Side-chain changes in a nanobody designed against a YraN family protein

The target was a YraN family protein from Paenibacillaceae.

Target sequence: MDETKKAGGASRSGGFDRRKRAGREAEEAAAKYLAAQGYAIIERNWRCRTGEIDLIAADGGVLVFVEVRSRRNPSRFGSAVEAFSSAKQAQVRSVASVYLAMSRQQARPVRFDAIAVTFGRDGSVSELRHIPGAF

Starting nanobody, numbered sequentially along the chain: QVQLQESGGGLVQAGGSLRLSCAASRSRLILIRENWYRQPPGMQRELVATIGSNGRTDYADSVKGRFTISRDRARNTVYLQMNSLKPEDTGVYYCNADYHSRGSYTRILYWGQGTQVTVSS

The predicted pose of the binder on its target:
């Protein structure tokens, strides 16, 4: 399986299941965090032909498109948070434009945020980093 | 990279007391608030107490008058004094801390691993 890469003796099925679970857990953690900060959660995993946005939320009058990443701790080589690629940013902006058009909210101010969730060895969240206006 | 380490949990009889500690590693991040949460068996994690960077405190109704959150800035440690403990206070207690990075709007939330509190009747 191409993008989800799984190697190292673990079954490919087991690896994919773990990654799907981690992704859902990270999105849930991000949604709970944003709600606790007073955001209204509008959509999860909103999809159109060109891609998907992990979360769509409102910070008052501002419509916020949120991309969520997860990492396992204690990955010694993968503990650093990295910026989204230019291609991913363009994809997210494209999907957001479709959403705005379909929901007739083109006049509404928008923001693009990133949330990085790091899980500890016990599977619980050890760090959540929220970067408003990340792209 | 802030690491939070809880300690002070254990087994105690109803009516007893425990003091939980949450030691934080030093950081250049700007502290916004520190919190204690608990997770009772089979239930969702719930907020117990909060202390803001300005020292203001707030408590869940179920613990008001029995629990006190405090901070020792010199030791970079937050405490939860738990008095008049009830079996309903049983659970895993987690601290977390909410930070603001210097020079940006980035918010960073850290969690500890938790410490078990068991209150027997």

All structures and outcomes below were predicted by computer, and none was measured in an experiment.

1. Binder Arg107, in CDR3, was changed to Val. The arginine hydrogen-bonded to Gln37 on a target helix, and its backbone paired with His130 on a target strand. Computed binding went down sharply. No reliable pose emerged, so the cause was uncertain, though valine would be too short and nonpolar to replace the bond to Gln37.

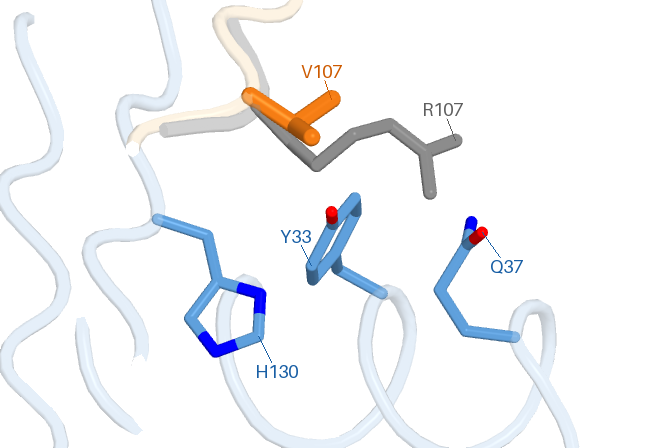
Arg107 to Val, overlaid on the earlier pose near target Tyr33, Gln37 and His130, with the old side chain gray, the new one orange and target residues blue. The close-ups each come from a single predicted structure, whose polar contacts are dashed; the description keeps to bonds found in a majority of the models.

2. Binder Arg33, a CDR1 residue with no stable target contact, was changed to Lys. This was predicted to strengthen binding, and the mutant became the working design. Lysine kept the positive charge and also made no lasting contact, leaving the gain unexplained.

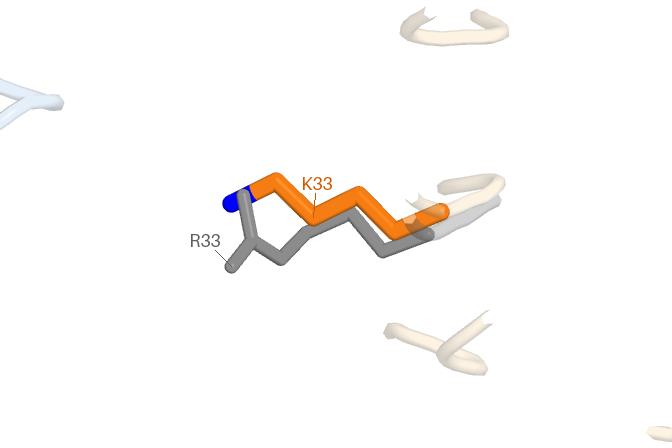
Arg33 to Lys, with no target residue near enough to draw.

3. Binder Thr106, in CDR3, lay against target Arg129 and Ile131 and was changed to Ser. The change was expected to reduce affinity greatly and was not kept. Serine, which lacks threonine's methyl group, retained Ile131 but lost Arg129, suggesting that this packing mattered in the working design.

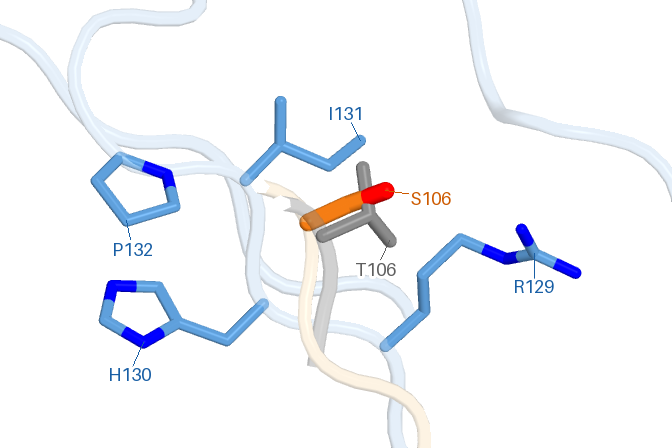
Thr106 to Ser beside target Arg129, His130, Ile131 and Pro132.

4. The next change, Glu34 to Thr, replaced a binder CDR1 residue that had no persistent target contact. Computed binding stayed about level, so Glu34 remained. Threonine did not engage the target either, and the negative charge appeared to matter little.

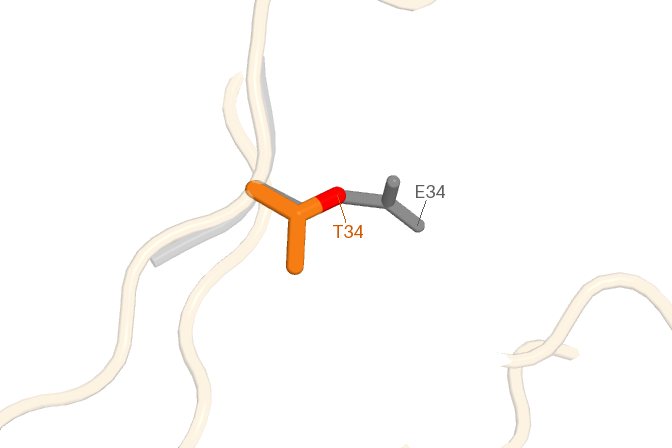
Glu34 to Thr, with no target residue in drawing range.

5. Binder Arg107, which bonded to target Gln37 and His130, was changed to Tyr. Predicted affinity was essentially unchanged, and arginine was retained. The nanobody adopted a different pose, with tyrosine resting on target Glu127 and Arg129 and forming backbone hydrogen bonds with Leu128 and His130. These contacts may have offset the lost bond to Gln37.

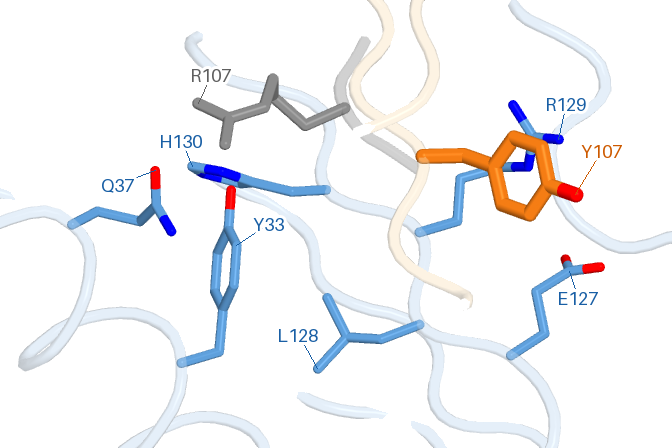
Arg107 to Tyr with target Tyr33, Gln37 and Glu127 through His130.

6. The same binder residue, with its bonds to target Gln37 and His130, was changed from Arg107 to His. The mutant was predicted to bind far more weakly and was dropped. The pose again shifted, and histidine made the same contacts as tyrosine plus a hydrogen bond to target Arg129. Those contacts did not account for the decline, a reminder that an extra hydrogen bond need not help.

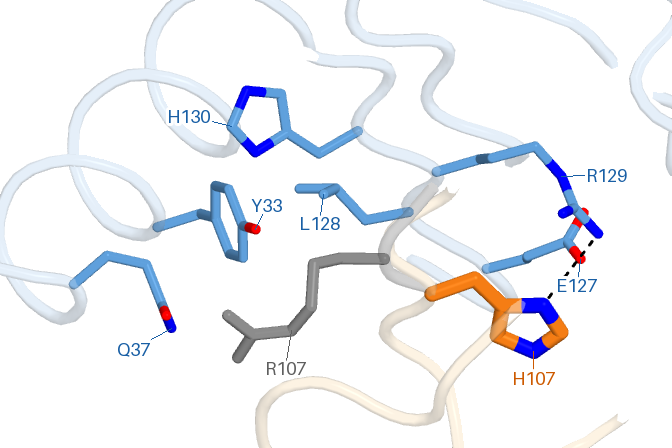
Arg107 to His with target Tyr33, Gln37 and Glu127 through His130.

7. Binder Thr106, packed against target Arg129 and Ile131, was changed to Asp. Computed binding fell steeply, and threonine stayed. The mutant could not be placed on the target with confidence. Aspartate might in principle pair with Arg129, but its charge may have been poorly suited to a spot beside nonpolar Ile131.

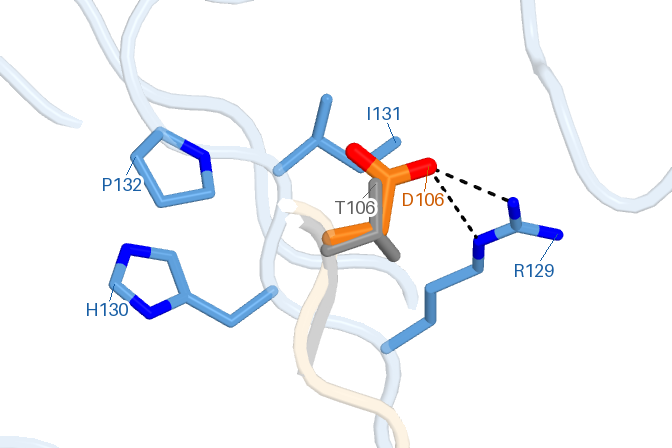
Thr106 to Asp near target Arg129, His130, Ile131 and Pro132.

8. Binder Ile108, a CDR3 residue lying across target Glu127 and Arg129, was changed to Leu. Little effect on affinity was expected, and isoleucine was kept. Leucine packed against Arg129 alone, suggesting that either hydrophobic shape could adequately cover that long side chain.

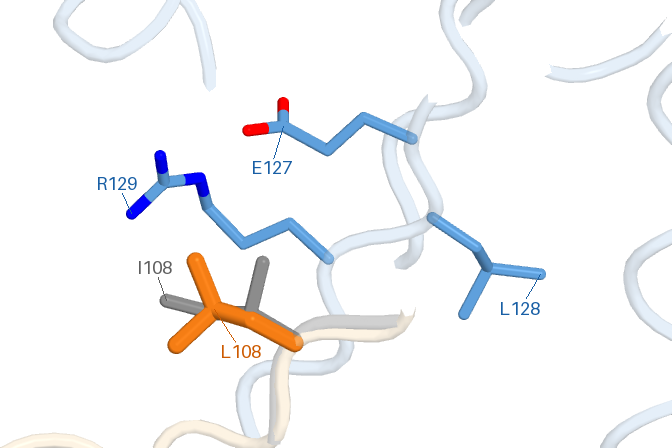
Ile108 to Leu beside target Glu127, Leu128 and Arg129.

9. Binder Tyr105, which rested on target Pro132 from CDR3, was changed to Arg. Computed binding went up, and this mutant became the working design. Arginine preserved the Pro132 contact, probably through its aliphatic stem, while binder Tyr110 lost its hydrogen bond to target Glu127. An aromatic ring thus seemed unnecessary, but the contacts offered no reason for the gain.

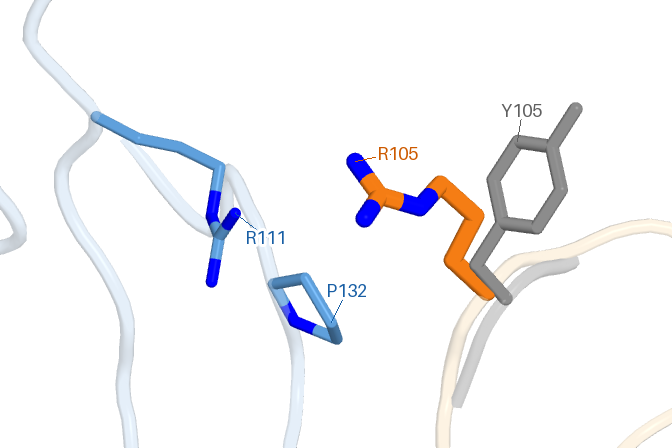
Tyr105 to Arg near target Arg111 and Pro132.

10. Thr106 to Ser was repeated with Arg105 in place, where the binder threonine still touched target Arg129 and Ile131. It was again predicted to weaken binding severely and was discarded. Serine only grazed target His130, Ile131 and Pro132, consistent with looser packing at this end of the strand.

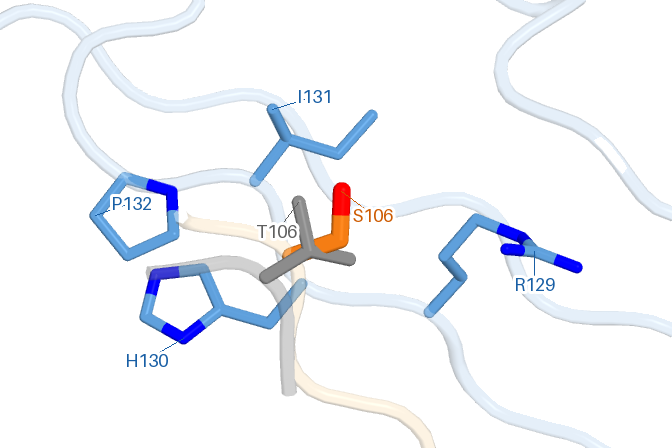
Thr106 to Ser in the Arg105 design, beside target Arg129 through Pro132.

11. Arg107 to Tyr was also repeated, replacing the binder residue bonded to target Gln37 and His130. This time the change was expected to reduce affinity, so Arg107 stayed. Tyrosine made the same contacts as in mutant 5, again in an altered pose. The differing outcomes suggested that its effect depended on neighboring binder position 105.

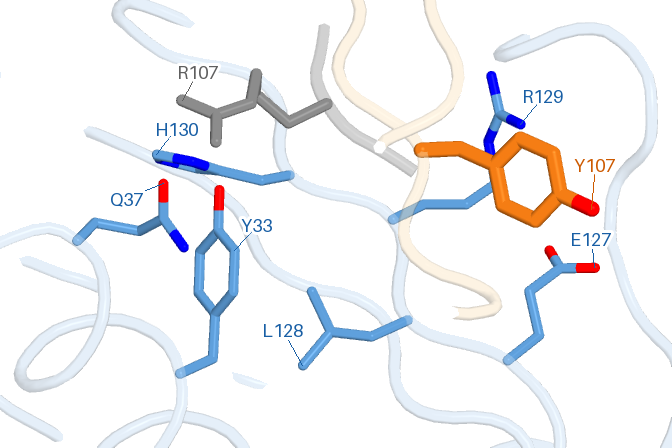
Arg107 to Tyr in the Arg105 design, with target Tyr33, Gln37 and Glu127 through His130.

12. Binder His100, in CDR3 but without a consistent target contact, was changed to Tyr. Computed binding hardly moved, and the change was not adopted. The larger ring found no stable partner on the target, which probably explained the lack of effect.

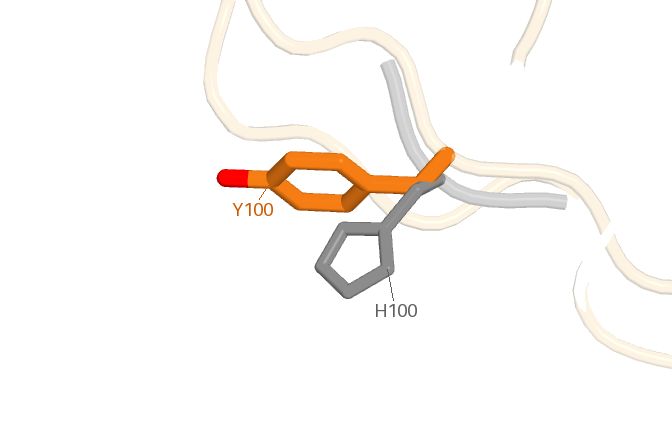
His100 to Tyr, with no target residue close enough to show.

13. Binder Asp98, another CDR3 residue with no regular target contact, was changed to Leu. This was expected to enhance affinity greatly, and the mutant became the working design. Leucine lightly brushed Tyr33 and Gln37 on the target helix, while binder Arg107 lost its hydrogen bond to Gln37. An uncharged, hydrophobic residue may have been easier to shield from water here, although such faint contacts did not fully explain the gain.

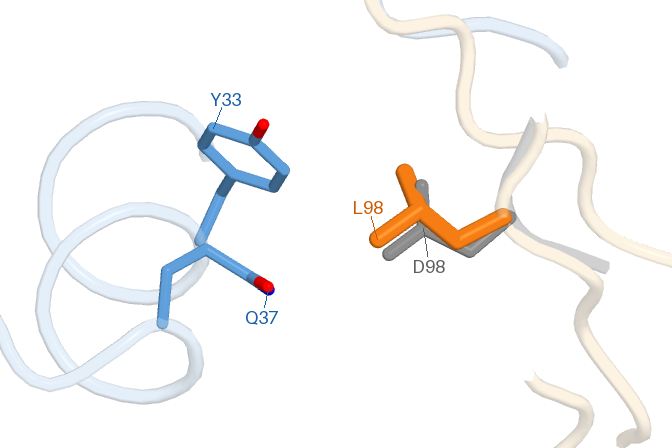
Asp98 to Leu near target Tyr33 and Gln37.

14. Binder Thr106, now packing only on target Arg129, was changed to Ala. Predicted affinity held roughly steady, and threonine was retained. Alanine made marginal contact with target His130 and Ile131, and binder Arg105 no longer sat close to the like-charged target Arg111. Relief of that repulsion may have offset the lost packing. Alternatively, the position may have tolerated a small nonpolar group better than serine or aspartate, but those were tested in earlier designs.

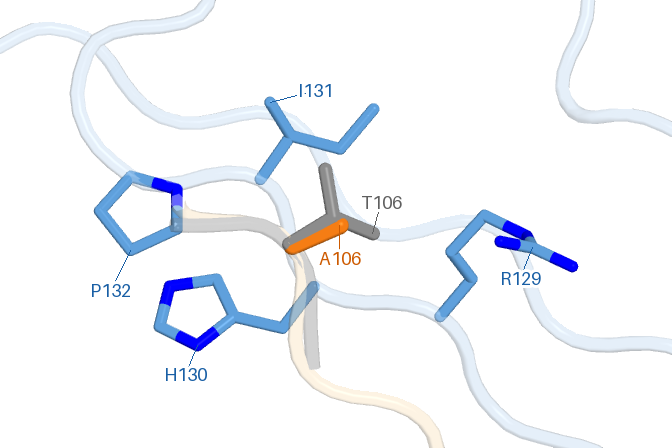
Thr106 to Ala beside target Arg129, His130, Ile131 and Pro132.

15. Binder Leu109, whose CDR3 backbone hydrogen-bonded to that of target Leu128, was changed to Ile. Computed binding went down, and leucine stayed. Isoleucine kept the backbone bond and added packing on target Tyr33, and binder Arg107 regained its bond to Gln37. The added contacts left the decline unexplained, though branching next to the backbone may have fitted less well.

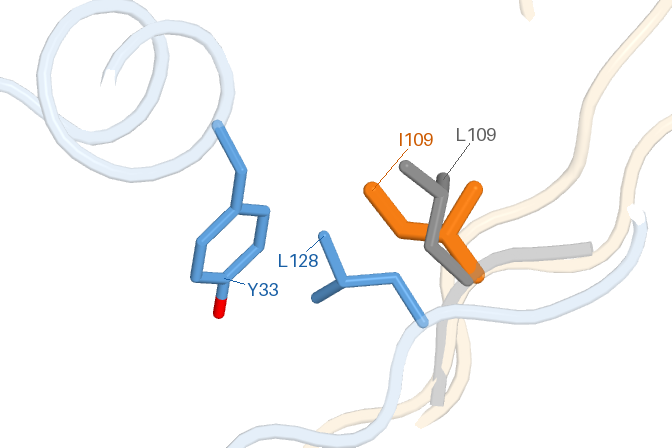
Leu109 to Ile beside target Tyr33 and Leu128.

16. Binder Arg105, which lay on target Pro132 and near the positive charge of target Arg111, was changed to His. The change was predicted to leave binding much as it was, so arginine remained. Histidine kept the Pro132 contact without the like-charge pairing, suggesting that the repulsion cost little or was balanced by something else.

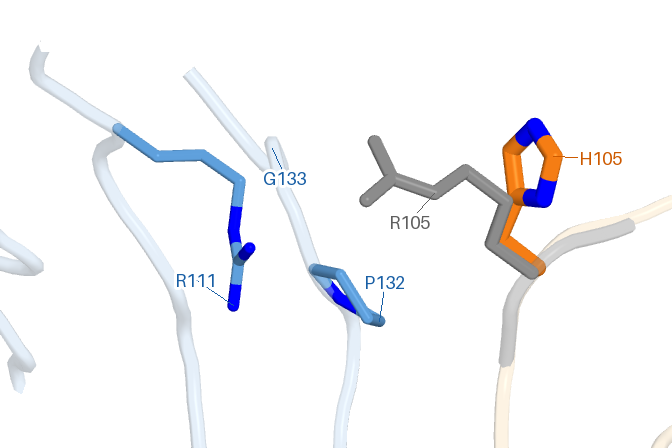
Arg105 to His near target Arg111, Pro132 and Gly133.

17. Binder Leu98, in light contact with target Tyr33 and Gln37, was changed to Arg. A large drop in computed binding followed, and the change was rejected. Arginine packed on Gln37, but binder Thr106 lost its contact with target Arg129, and binder Arg105 was no longer near target Arg111. Both charged residues at position 98 fared much worse than leucine, suggesting a preference for a nonpolar side chain.

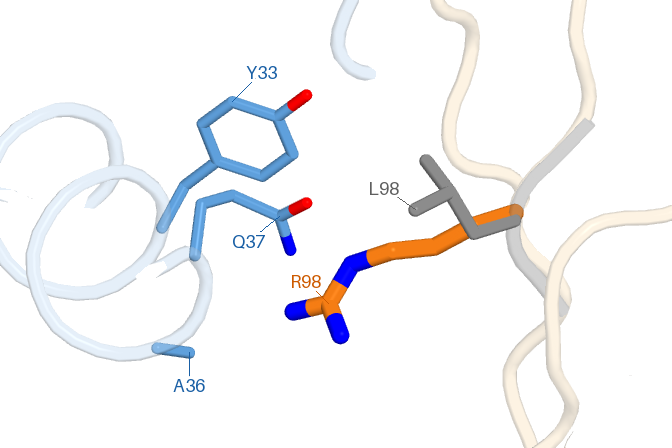
Leu98 to Arg near target Tyr33, Ala36 and Gln37.

The best design overall was mutant 13, which carried Arg33 to Lys, Tyr105 to Arg and Asp98 to Leu. It was predicted to bind far more strongly than the starting nanobody, with a confidently modelled interface.

Final sequence: QVQLQESGGGLVQAGGSLRLSCAASRSRLILIKENWYRQPPGMQRELVATIGSNGRTDYADSVKGRFTISRDRARNTVYLQMNSLKPEDTGVYYCNALYHSRGSRTRILYWGQGTQVTVSS

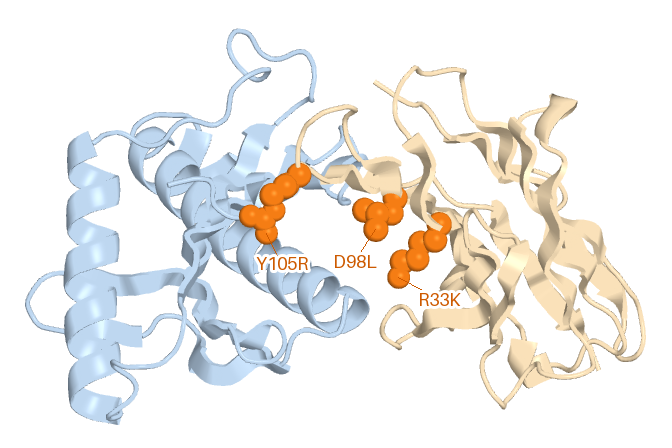
The final complex, with the target pale blue, the binder pale orange and the side chains that differ from the start as orange spheres.

The predictions favored a binder that ran along the target's Ser126 to Pro132 strand. Backbone hydrogen bonds joined binder Arg107, Leu109 and framework Trp111 to target His130, Leu128 and Ser126, respectively. Side-chain packing completed the interface: Arg105 on target Pro132, Thr106 on Arg129, Ile108 on Glu127 and Arg129, Tyr110 on Glu127, and Trp111 on Val125 and Ser126.

Among binder positions, the models preferred hydrophobic leucine at 98, facing the target helix, arginine or histidine at 105, threonine or alanine at 106, and isoleucine or leucine at 108. Arginine was the most dependable choice at 107, even though its bond to Gln37 appeared dispensable. Leucine was favored at 109, as was lysine at 33, away from the interface. The predictions argued against charged residues at 98, serine or aspartate at 106, isoleucine at 109, and valine, histidine or, next to Arg105, tyrosine at 107.